Researcher: An isoleucine juts from a helix on my target, a fasciclin domain-containing protein from an unclassified Chamaesiphon, and my minibinder is modelled against it.

Target: MASVFDTLLKFKDIEIFVTALQIADLDRTLNTAGEFTIFAPNNRAFTSLPKLTLQKLSQNSDLLTKLLSMHIIHGKLKHEDLLKMYDSGERKVARSSINGIQLEIDLNDGIKIGDSSILSVDASADNGIIYPIDRVIRKMGDGSWELGE

Starting binder: DDYEKPFEFYIERFKKLKFVENLDDILEEVKEVIKDIKAEKDLSKEERKEIYKFILQELMKFLIKLQ

A model of the two together, with the target as the first chain:
């Protein structure tokens, strides 16, 4: 059975995200005990980042690690689980990222985290779930944090 | 030449790839450098951090250039 990081390595079109995880040493974290859900921006999401954002990331590896960590939550959050939550009347679901930041998953119009939308149903791995997303998560639902600061 | 400077070797290796013009080739080389750095016994923690910082800078500069 493949780990969530090994499963990420098999995806095409998310190589920038995977490489960034390796630079930030988060691939090691994803191979520890426990389960993870990963919101994986595709390559276009990264190439579409504002120049100022890319410049800040190039100059600050801690900021990159913080940004990437916001894309990873503990536990397996399957697409079916989100559909059940929607059917039960939930429209917003809070989860904590691995760096302790609260993510708000919005179920009102598809599935969104900030301005990012999932692109497809989850891909399962032994210790996790992967959702491709169309934008890098740069804004947090419980605060006004933006990667432009 | 009887000496090696692993830090400078990795920095120079990645500098040569600045002239690669496509994303797939840069990502492939970055993956290989990261793999080699993790296996390298003669790099300190500080040197590894500096190489990763350099790789990050170059990757982000490349992404800016694509825009």
């Amino acid at each position: 059975m493949a780990s969530v990081f090994d499963t990420l390595l098999k995806f095409k079109d998310i190589e920038i995200f995977v490489t960034a995880l390796q630079i930030a040493d988060l691939d090691r974290t994803l191979n520890t005990a426990g389960e993870f859900t990963i919101f994986a921006p595709n390559n276009r999401a990264f190439t579409s980042l504002p120049k100022l954002t890319l410049q800040k990331l190039s100059q600050n590896s801690d900021l990159l690690t913080k940004l990437l960590s916001m894309h990873i939550i503990h536990g397996k959050l399957k697409h079916e689980d989100l559909l059940k939550m929607y059917d039960s009347g939930e429209r917003k679901v809070a989860r904590s990222s691995i760096n302790g930041i609260q993510l708000e998953i919005d179920l009102n119009d598809g599935i969104k985290i900030g301005d990012s939308s999932i692109l497809s149903v989850d891909a399962s791995a032994d210790n996790g779930i992967i959702y491709p997303i169309d934008r890098v998560i740069r804004k947090m639902g419980d605060g006004s944090w933006e990667l432009g600061e | 030449d009887d000496y090696e400077k692993p830090f400078e070797f990795y920095i120079e290796r990645f500098k040569k790839l600045k002239f690669v013009e496509n994303l797939d080739d840069i990502l492939e080389e970055v993956k290989e450098v990261i793999k080699d750095i993790k296996a390298e016994k003669d790099l300190s923690k500080e040197e590894r951090k500096e190489i990763y910082k350099f790789i990050l800078q170059e990757l982000m500069k490349f992404l800016i250039k694509l825009q």

Modeller: That is the target's Ile23, part of a mostly helical site facing the binder's second and third helices. Every structure and outcome here is predicted rather than measured.

Researcher: Does binding survive serine in place of the binder's Gln57 and isoleucine in place of Met60?

Modeller: Yes, intact in the prediction. Position 57 still grazes the target's Ser58, while the shorter, branched Ile60 keeps target Leu54 and Ser58 but loses Leu57. The binder shifts, trading contacts elsewhere for no net gain, so the starting design remains the parent sequence.

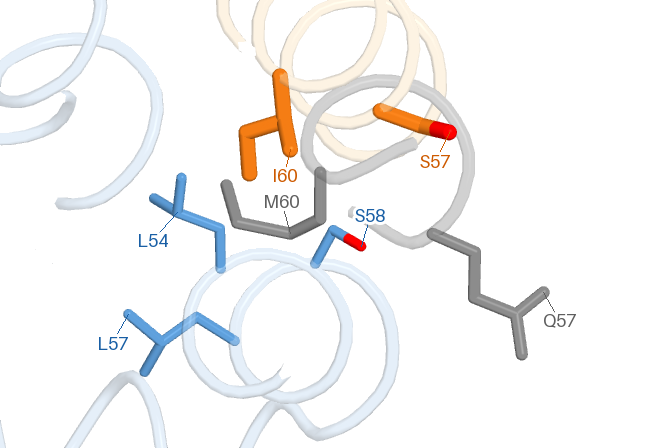
Isoleucine for Met60 and serine for Gln57 near target Leu54, Leu57 and Ser58, with old side chains gray, new ones orange and target residues blue. Dashes in these pictures mark polar contacts in a single prediction; only those that persist from model to model count as bonds in the text.

Researcher: What is your verdict on asparagine in place of Asp2 and lysine in place of Gln57: help, hindrance or neither?

Modeller: Neither, as modelled. Position 2, in a loop, stays clear of the target. Lys57 lies more closely against the target's Ser58, to no evident benefit. Neither mutation is kept.

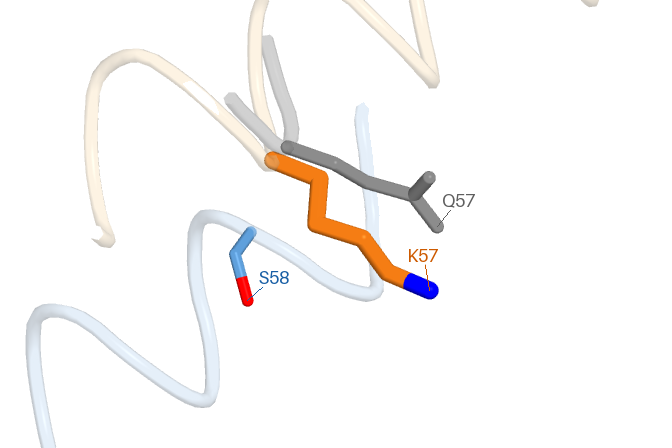
Lysine in place of Gln57 beside target Ser58.

Researcher: Would I regret ordering aspartate in place of Glu40 with asparagine in place of Lys61?

Modeller: No, predicted binding improves, and this becomes the parent sequence. Loop position 40 has no lasting target contact either way, and Asn61, on the third helix, only brushes the target's Ser58, which lysine did not. That hardly explains the gain, and neither mutation can take sole credit.

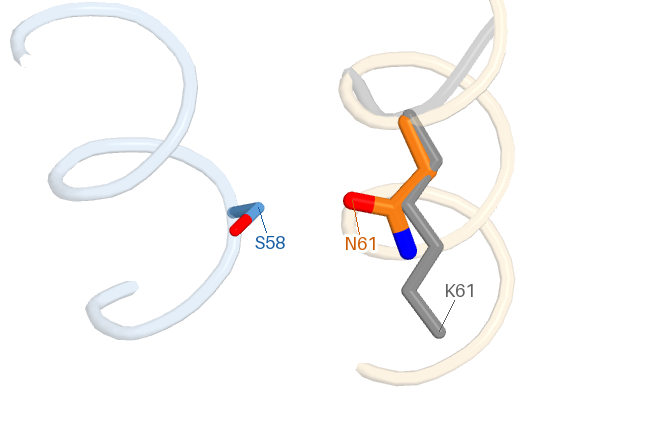
Asparagine in place of Lys61 near target Ser58.

Researcher: Is the design with histidine in place of both Ile34 and Gln57 a stronger binder?

Modeller: No, it is expected to bind about as well. On the second helix, Ile34 rests on the target's Gln22; histidine instead packs against target Val18 and Thr19 and hydrogen-bonds to Thr19 and Gln22. His57 remains peripheral. The binder moves and its Lys38 loses a salt bridge to target Asp27, so gains and losses may cancel. The parent sequence stands.

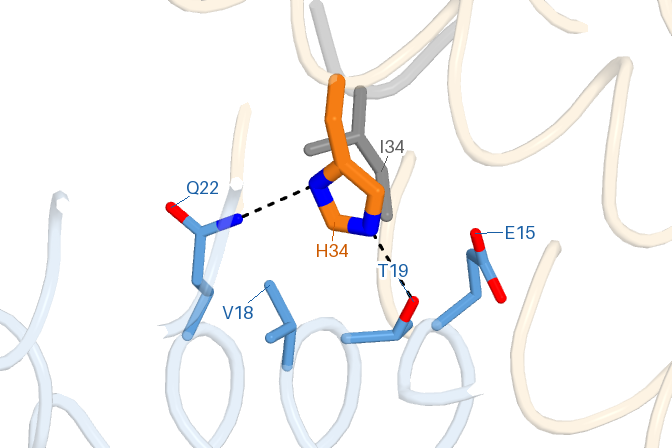
Histidine in place of Ile34 near target Glu15, Val18, Thr19 and Gln22, with the old binder laid onto the new pose.

Researcher: Does binding hold up with phenylalanine in place of Leu23 and isoleucine in place of Leu56?

Modeller: No, it weakens in the model, so both are dropped. Phe23 still meets the target's Ile16, with a bulkier ring. Ile56, on the third helix, keeps target Leu64 but exchanges Ser61 for Ile23. Both stay hydrophobic, so shape may be the trouble, at either position.

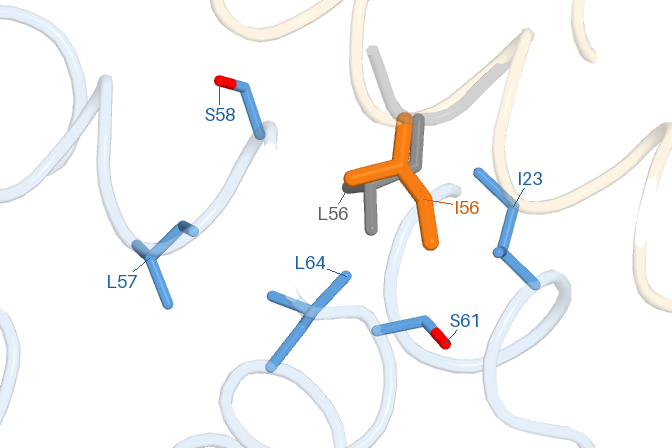
Isoleucine in place of Leu56 among target Ile23, Leu57, Ser58, Ser61 and Leu64.

Researcher: How do you judge asparagine in place of Gln57 with tryptophan in place of Met60?

Modeller: A large predicted hindrance, and not kept. Trp60 retains methionine's partners and also reaches the target's Ile16 and Phe46, but binder Leu23 loses target Ile16 and binder Leu56 loses target Ser61. Since Asn57 stays marginal and that position tolerates other swaps, I suspect the big ring crowds out neighbouring contacts.

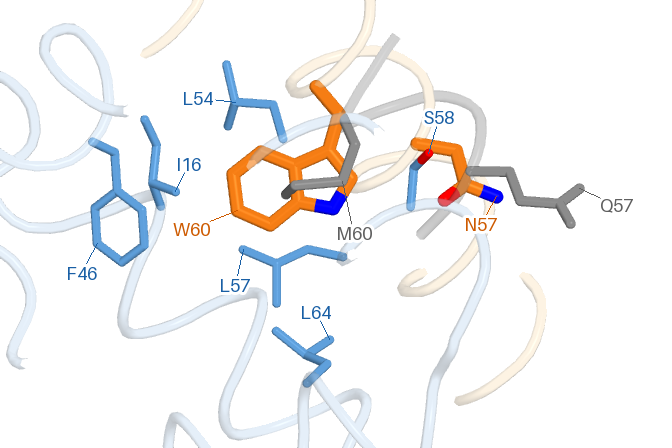
Tryptophan for Met60 and asparagine for Gln57, with target Ile16, Phe46, Leu54, Leu57, Ser58 and Leu64.

Researcher: Is valine in place of Ile34 with threonine in place of Leu56 something I'd regret?

Modeller: Not really; computed binding is about unchanged, as is the parent sequence. Val34 still touches the target's Gln22, and Thr56 its Ser61 and Leu64. The binder's Leu27 gains target Thr19 and its Met60 gains target Leu64, without an overall advantage.

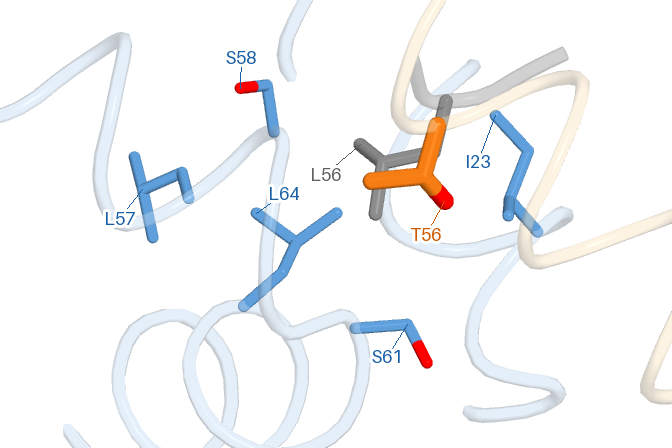
Threonine in place of Leu56 near target Ile23, Leu57, Ser58, Ser61 and Leu64.

Researcher: Does valine in place of Ile34, alone, make a stronger binder?

Modeller: No, a weaker one by prediction, so Ile34 stays. Valine keeps the target's Gln22, and binder Lys38 even gains a hydrogen bond to that residue's backbone. Being one carbon smaller, valine may pack less fully. This suggests that Thr56 offsets the loss in the previous design.

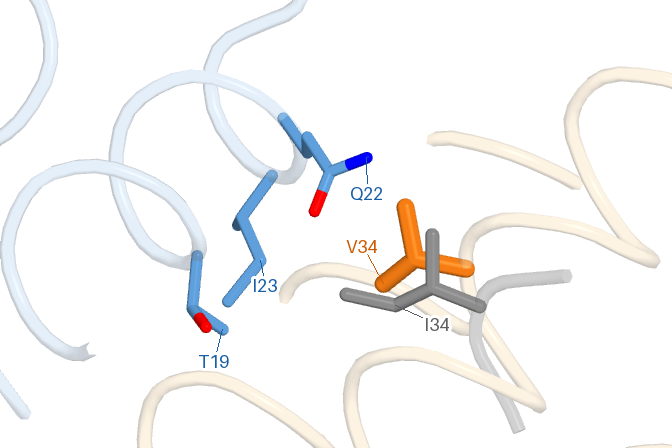
Valine in place of Ile34 beside target Thr19, Gln22 and Ile23.

Researcher: Does binding survive lysine in place of Tyr52 and threonine in place of Leu56?

Modeller: Yes, and it is predicted to improve; both enter the parent sequence. Like tyrosine, Lys52 lays carbons against the target's Ile23, but its charged tip adds a salt bridge to Asp25 in a target loop. Thr56 keeps leucine's partners, and binder Val30 and Met60 gain target Ile23 and Leu64 respectively. Perhaps the smaller threonine lets the helices settle, though the credit belongs to the pair.

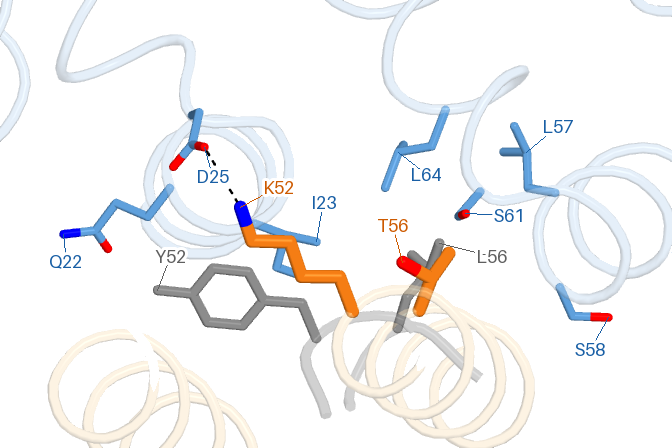
Lysine for Tyr52 and threonine for Leu56, with target Gln22, Ile23, Asp25, Leu57, Ser58, Ser61 and Leu64.

Researcher: Your verdict on phenylalanine in place of Leu23 and arginine in place of Leu59?

Modeller: A severe hindrance in the prediction, which no longer places the binder reliably. In the parent sequence, which stays, Leu23 covers the target's Ile16 and Leu59 skims its Ile23. Arginine may force a charge into greasy surroundings, but Phe23 is suspect too, appearing in another weakened design.

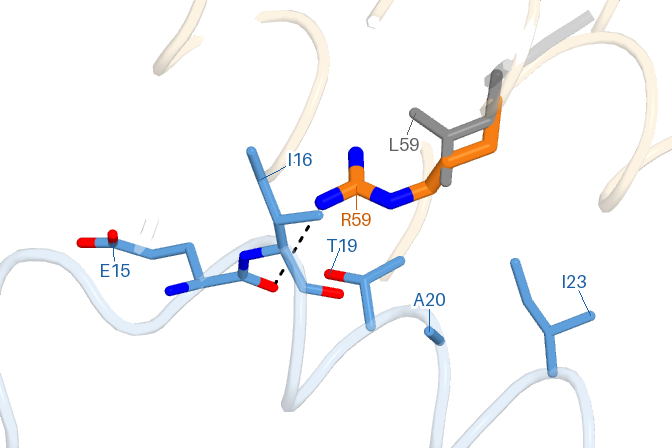
Arginine in place of Leu59, with target Glu15, Ile16, Thr19, Ala20 and Ile23.

Researcher: Would I regret serine in place of Lys53 and histidine in place of Gln67?

Modeller: Not really; modelled binding is much the same. Ser53 hydrogen-bonds to the target's Ser61, which lysine only grazes. At the binder's tail, His67 preserves glutamine's hydrogen bonds to the backbone of target Thr47 and Leu49. Neither is adopted.

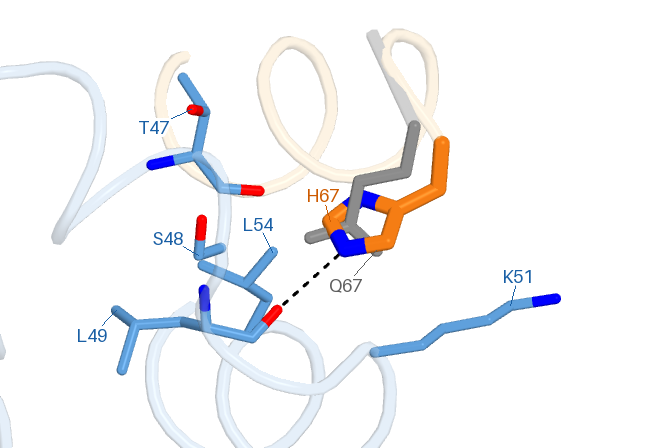
Histidine in place of Gln67 near target Thr47, Ser48, Leu49, Lys51 and Leu54.

Researcher: Is the design with leucine in place of Phe14 a stronger binder?

Modeller: Yes, stronger as predicted, and it becomes the parent sequence. Neither side chain, on the first helix, steadily touches the target, and binder Lys38 actually loses a salt bridge to target Asp25. The contacts don't explain this; better packing within the binder is one possibility.

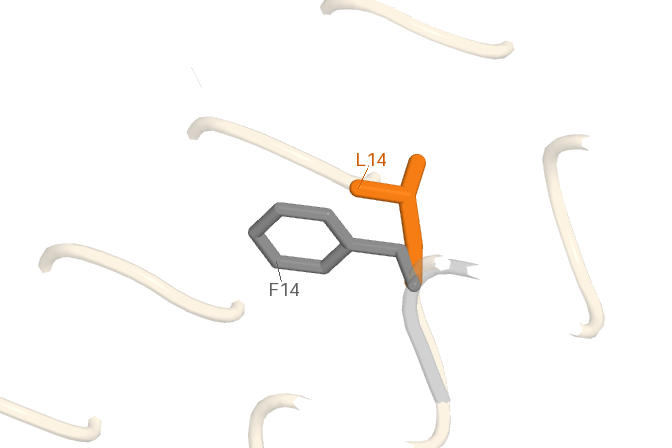
Leucine in place of Phe14, with no target residue near enough to draw.

Researcher: Does binding withstand serine in place of both Leu27 and Asn61?

Modeller: No, it is expected to weaken, so neither stays. Leu27 spans the target's Glu15, Ile16 and Thr19, whereas serine offers only a hydrogen bond to Thr19. Ser61 loses asparagine's light touch on target Ser58. The lost leucine packing seems the likelier cause.

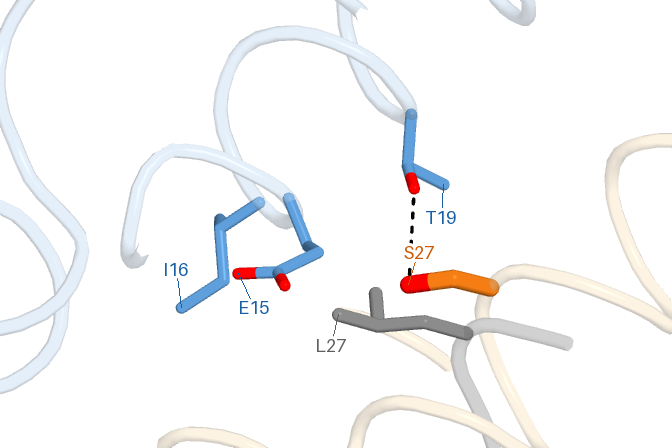
Serine in place of Leu27 beside target Glu15, Ile16 and Thr19.

Researcher: Help or hindrance: phenylalanine in place of Val33 and arginine in place of Lys38?

Modeller: Neither, by prediction, and the parent sequence stands. Position 33 stays off the target. Arg38 keeps the salt bridge to target Asp27, adds one to Asp25 and hydrogen-bonds to Gln22's backbone. It also presses against the target's like-charged Arg28, which may cancel those gains.

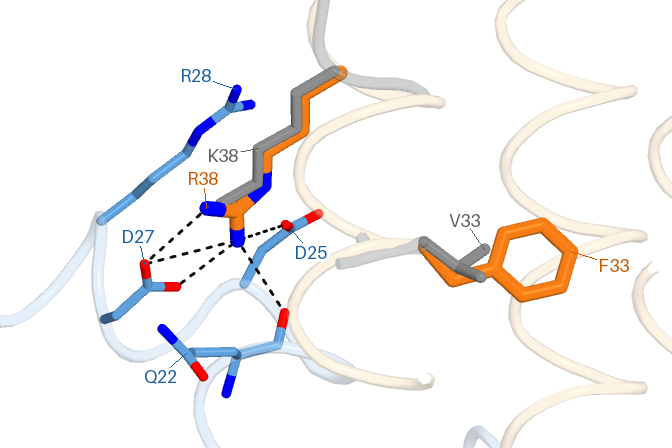
Arginine for Lys38 and phenylalanine for Val33, with target Gln22, Asp25, Asp27 and Arg28.

Researcher: Would I regret aspartate in place of Leu63 and alanine in place of Leu66?

Modeller: Probably; predicted binding is far worse, with no dependable binding arrangement, so both are dropped. Leu63 nestles against the target's Ile16 and Leu54, while Leu66 only skims its Thr47. Burying a carboxylate between hydrophobic side chains is costly, making aspartate the likelier culprit.

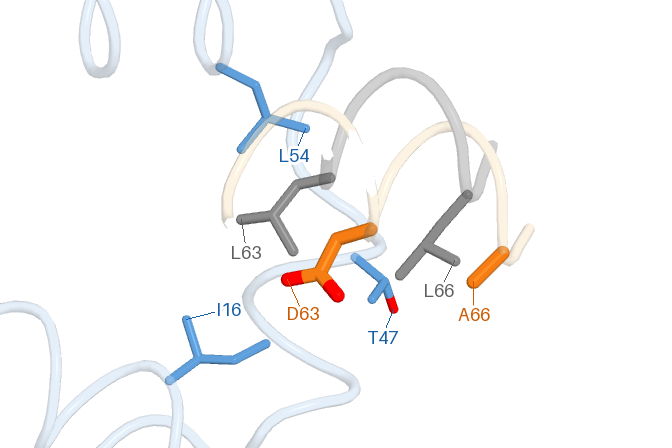
Aspartate for Leu63 and alanine for Leu66, with target Ile16, Thr47 and Leu54.

Researcher: Do alanine in place of Lys49 and valine in place of Glu50 give a stronger binder?

Modeller: No, it binds about as well in the model. Both third-helix positions lack steady target contacts before and after, so their charges seem dispensable. Neither mutation is kept.

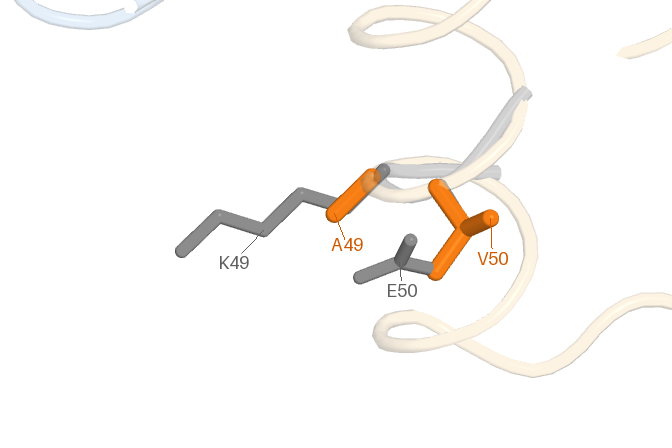
Alanine for Lys49 and valine for Glu50, with no target residue near enough to draw.

Researcher: Does binding survive serine in place of Glu12?

Modeller: Yes, intact as computed. This first-helix position stays away from the target with either side chain, and the parent sequence keeps glutamate.

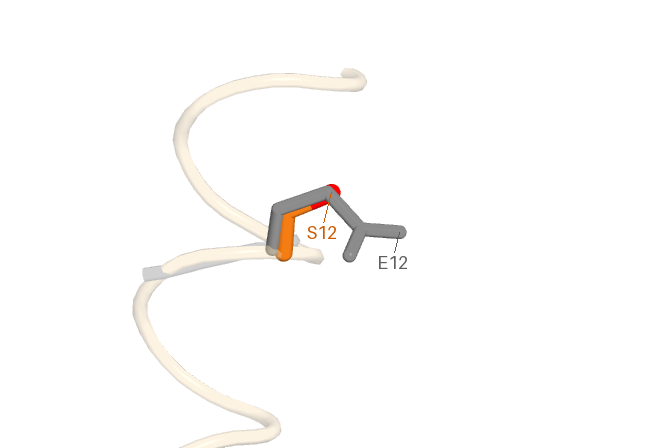
Serine in place of Glu12, with no target residue near enough to draw.

Researcher: Which design is best overall?

Modeller: The one carrying Leu14, Asp40, Lys52, Thr56 and Asn61. It is predicted to bind far better than the start, with a confidently modelled interface.

Its sequence: DDYEKPFEFYIERLKKLKFVENLDDILEEVKEVIKDIKADKDLSKEERKEIKKFITQELMNFLIKLQ

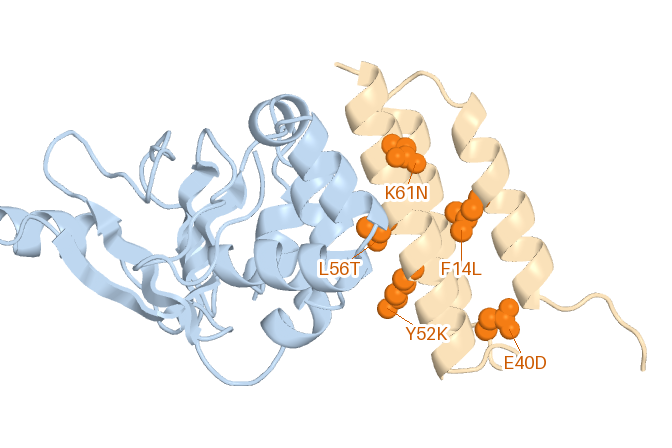
The final complex, target pale blue and binder pale orange, with side chains that differ from the start as orange spheres.

Researcher: So what does this target want?

Modeller: The predictions favor medium-sized hydrophobic side chains at the centre: binder Leu23, Leu27 and Leu63 around target Ile16; binder Val30, Ile34 and Ile55 around target Ile23; and binder Met60 and Ile64 along the target helix spanning Lys51 to Ser58. A small threonine suits binder position 56.

At the edges, they favor positive charges at binder positions 52 and 38, facing target Asp25 and Asp27, and a side chain at binder position 67 that can hydrogen-bond to target backbone.

Although most evidence comes from paired mutations, they argue against large rings at binder positions 23 and 60, charges at 59 and 63, serine at 27 and valine alone at 34. Extra contacts do not by themselves mean better predicted binding.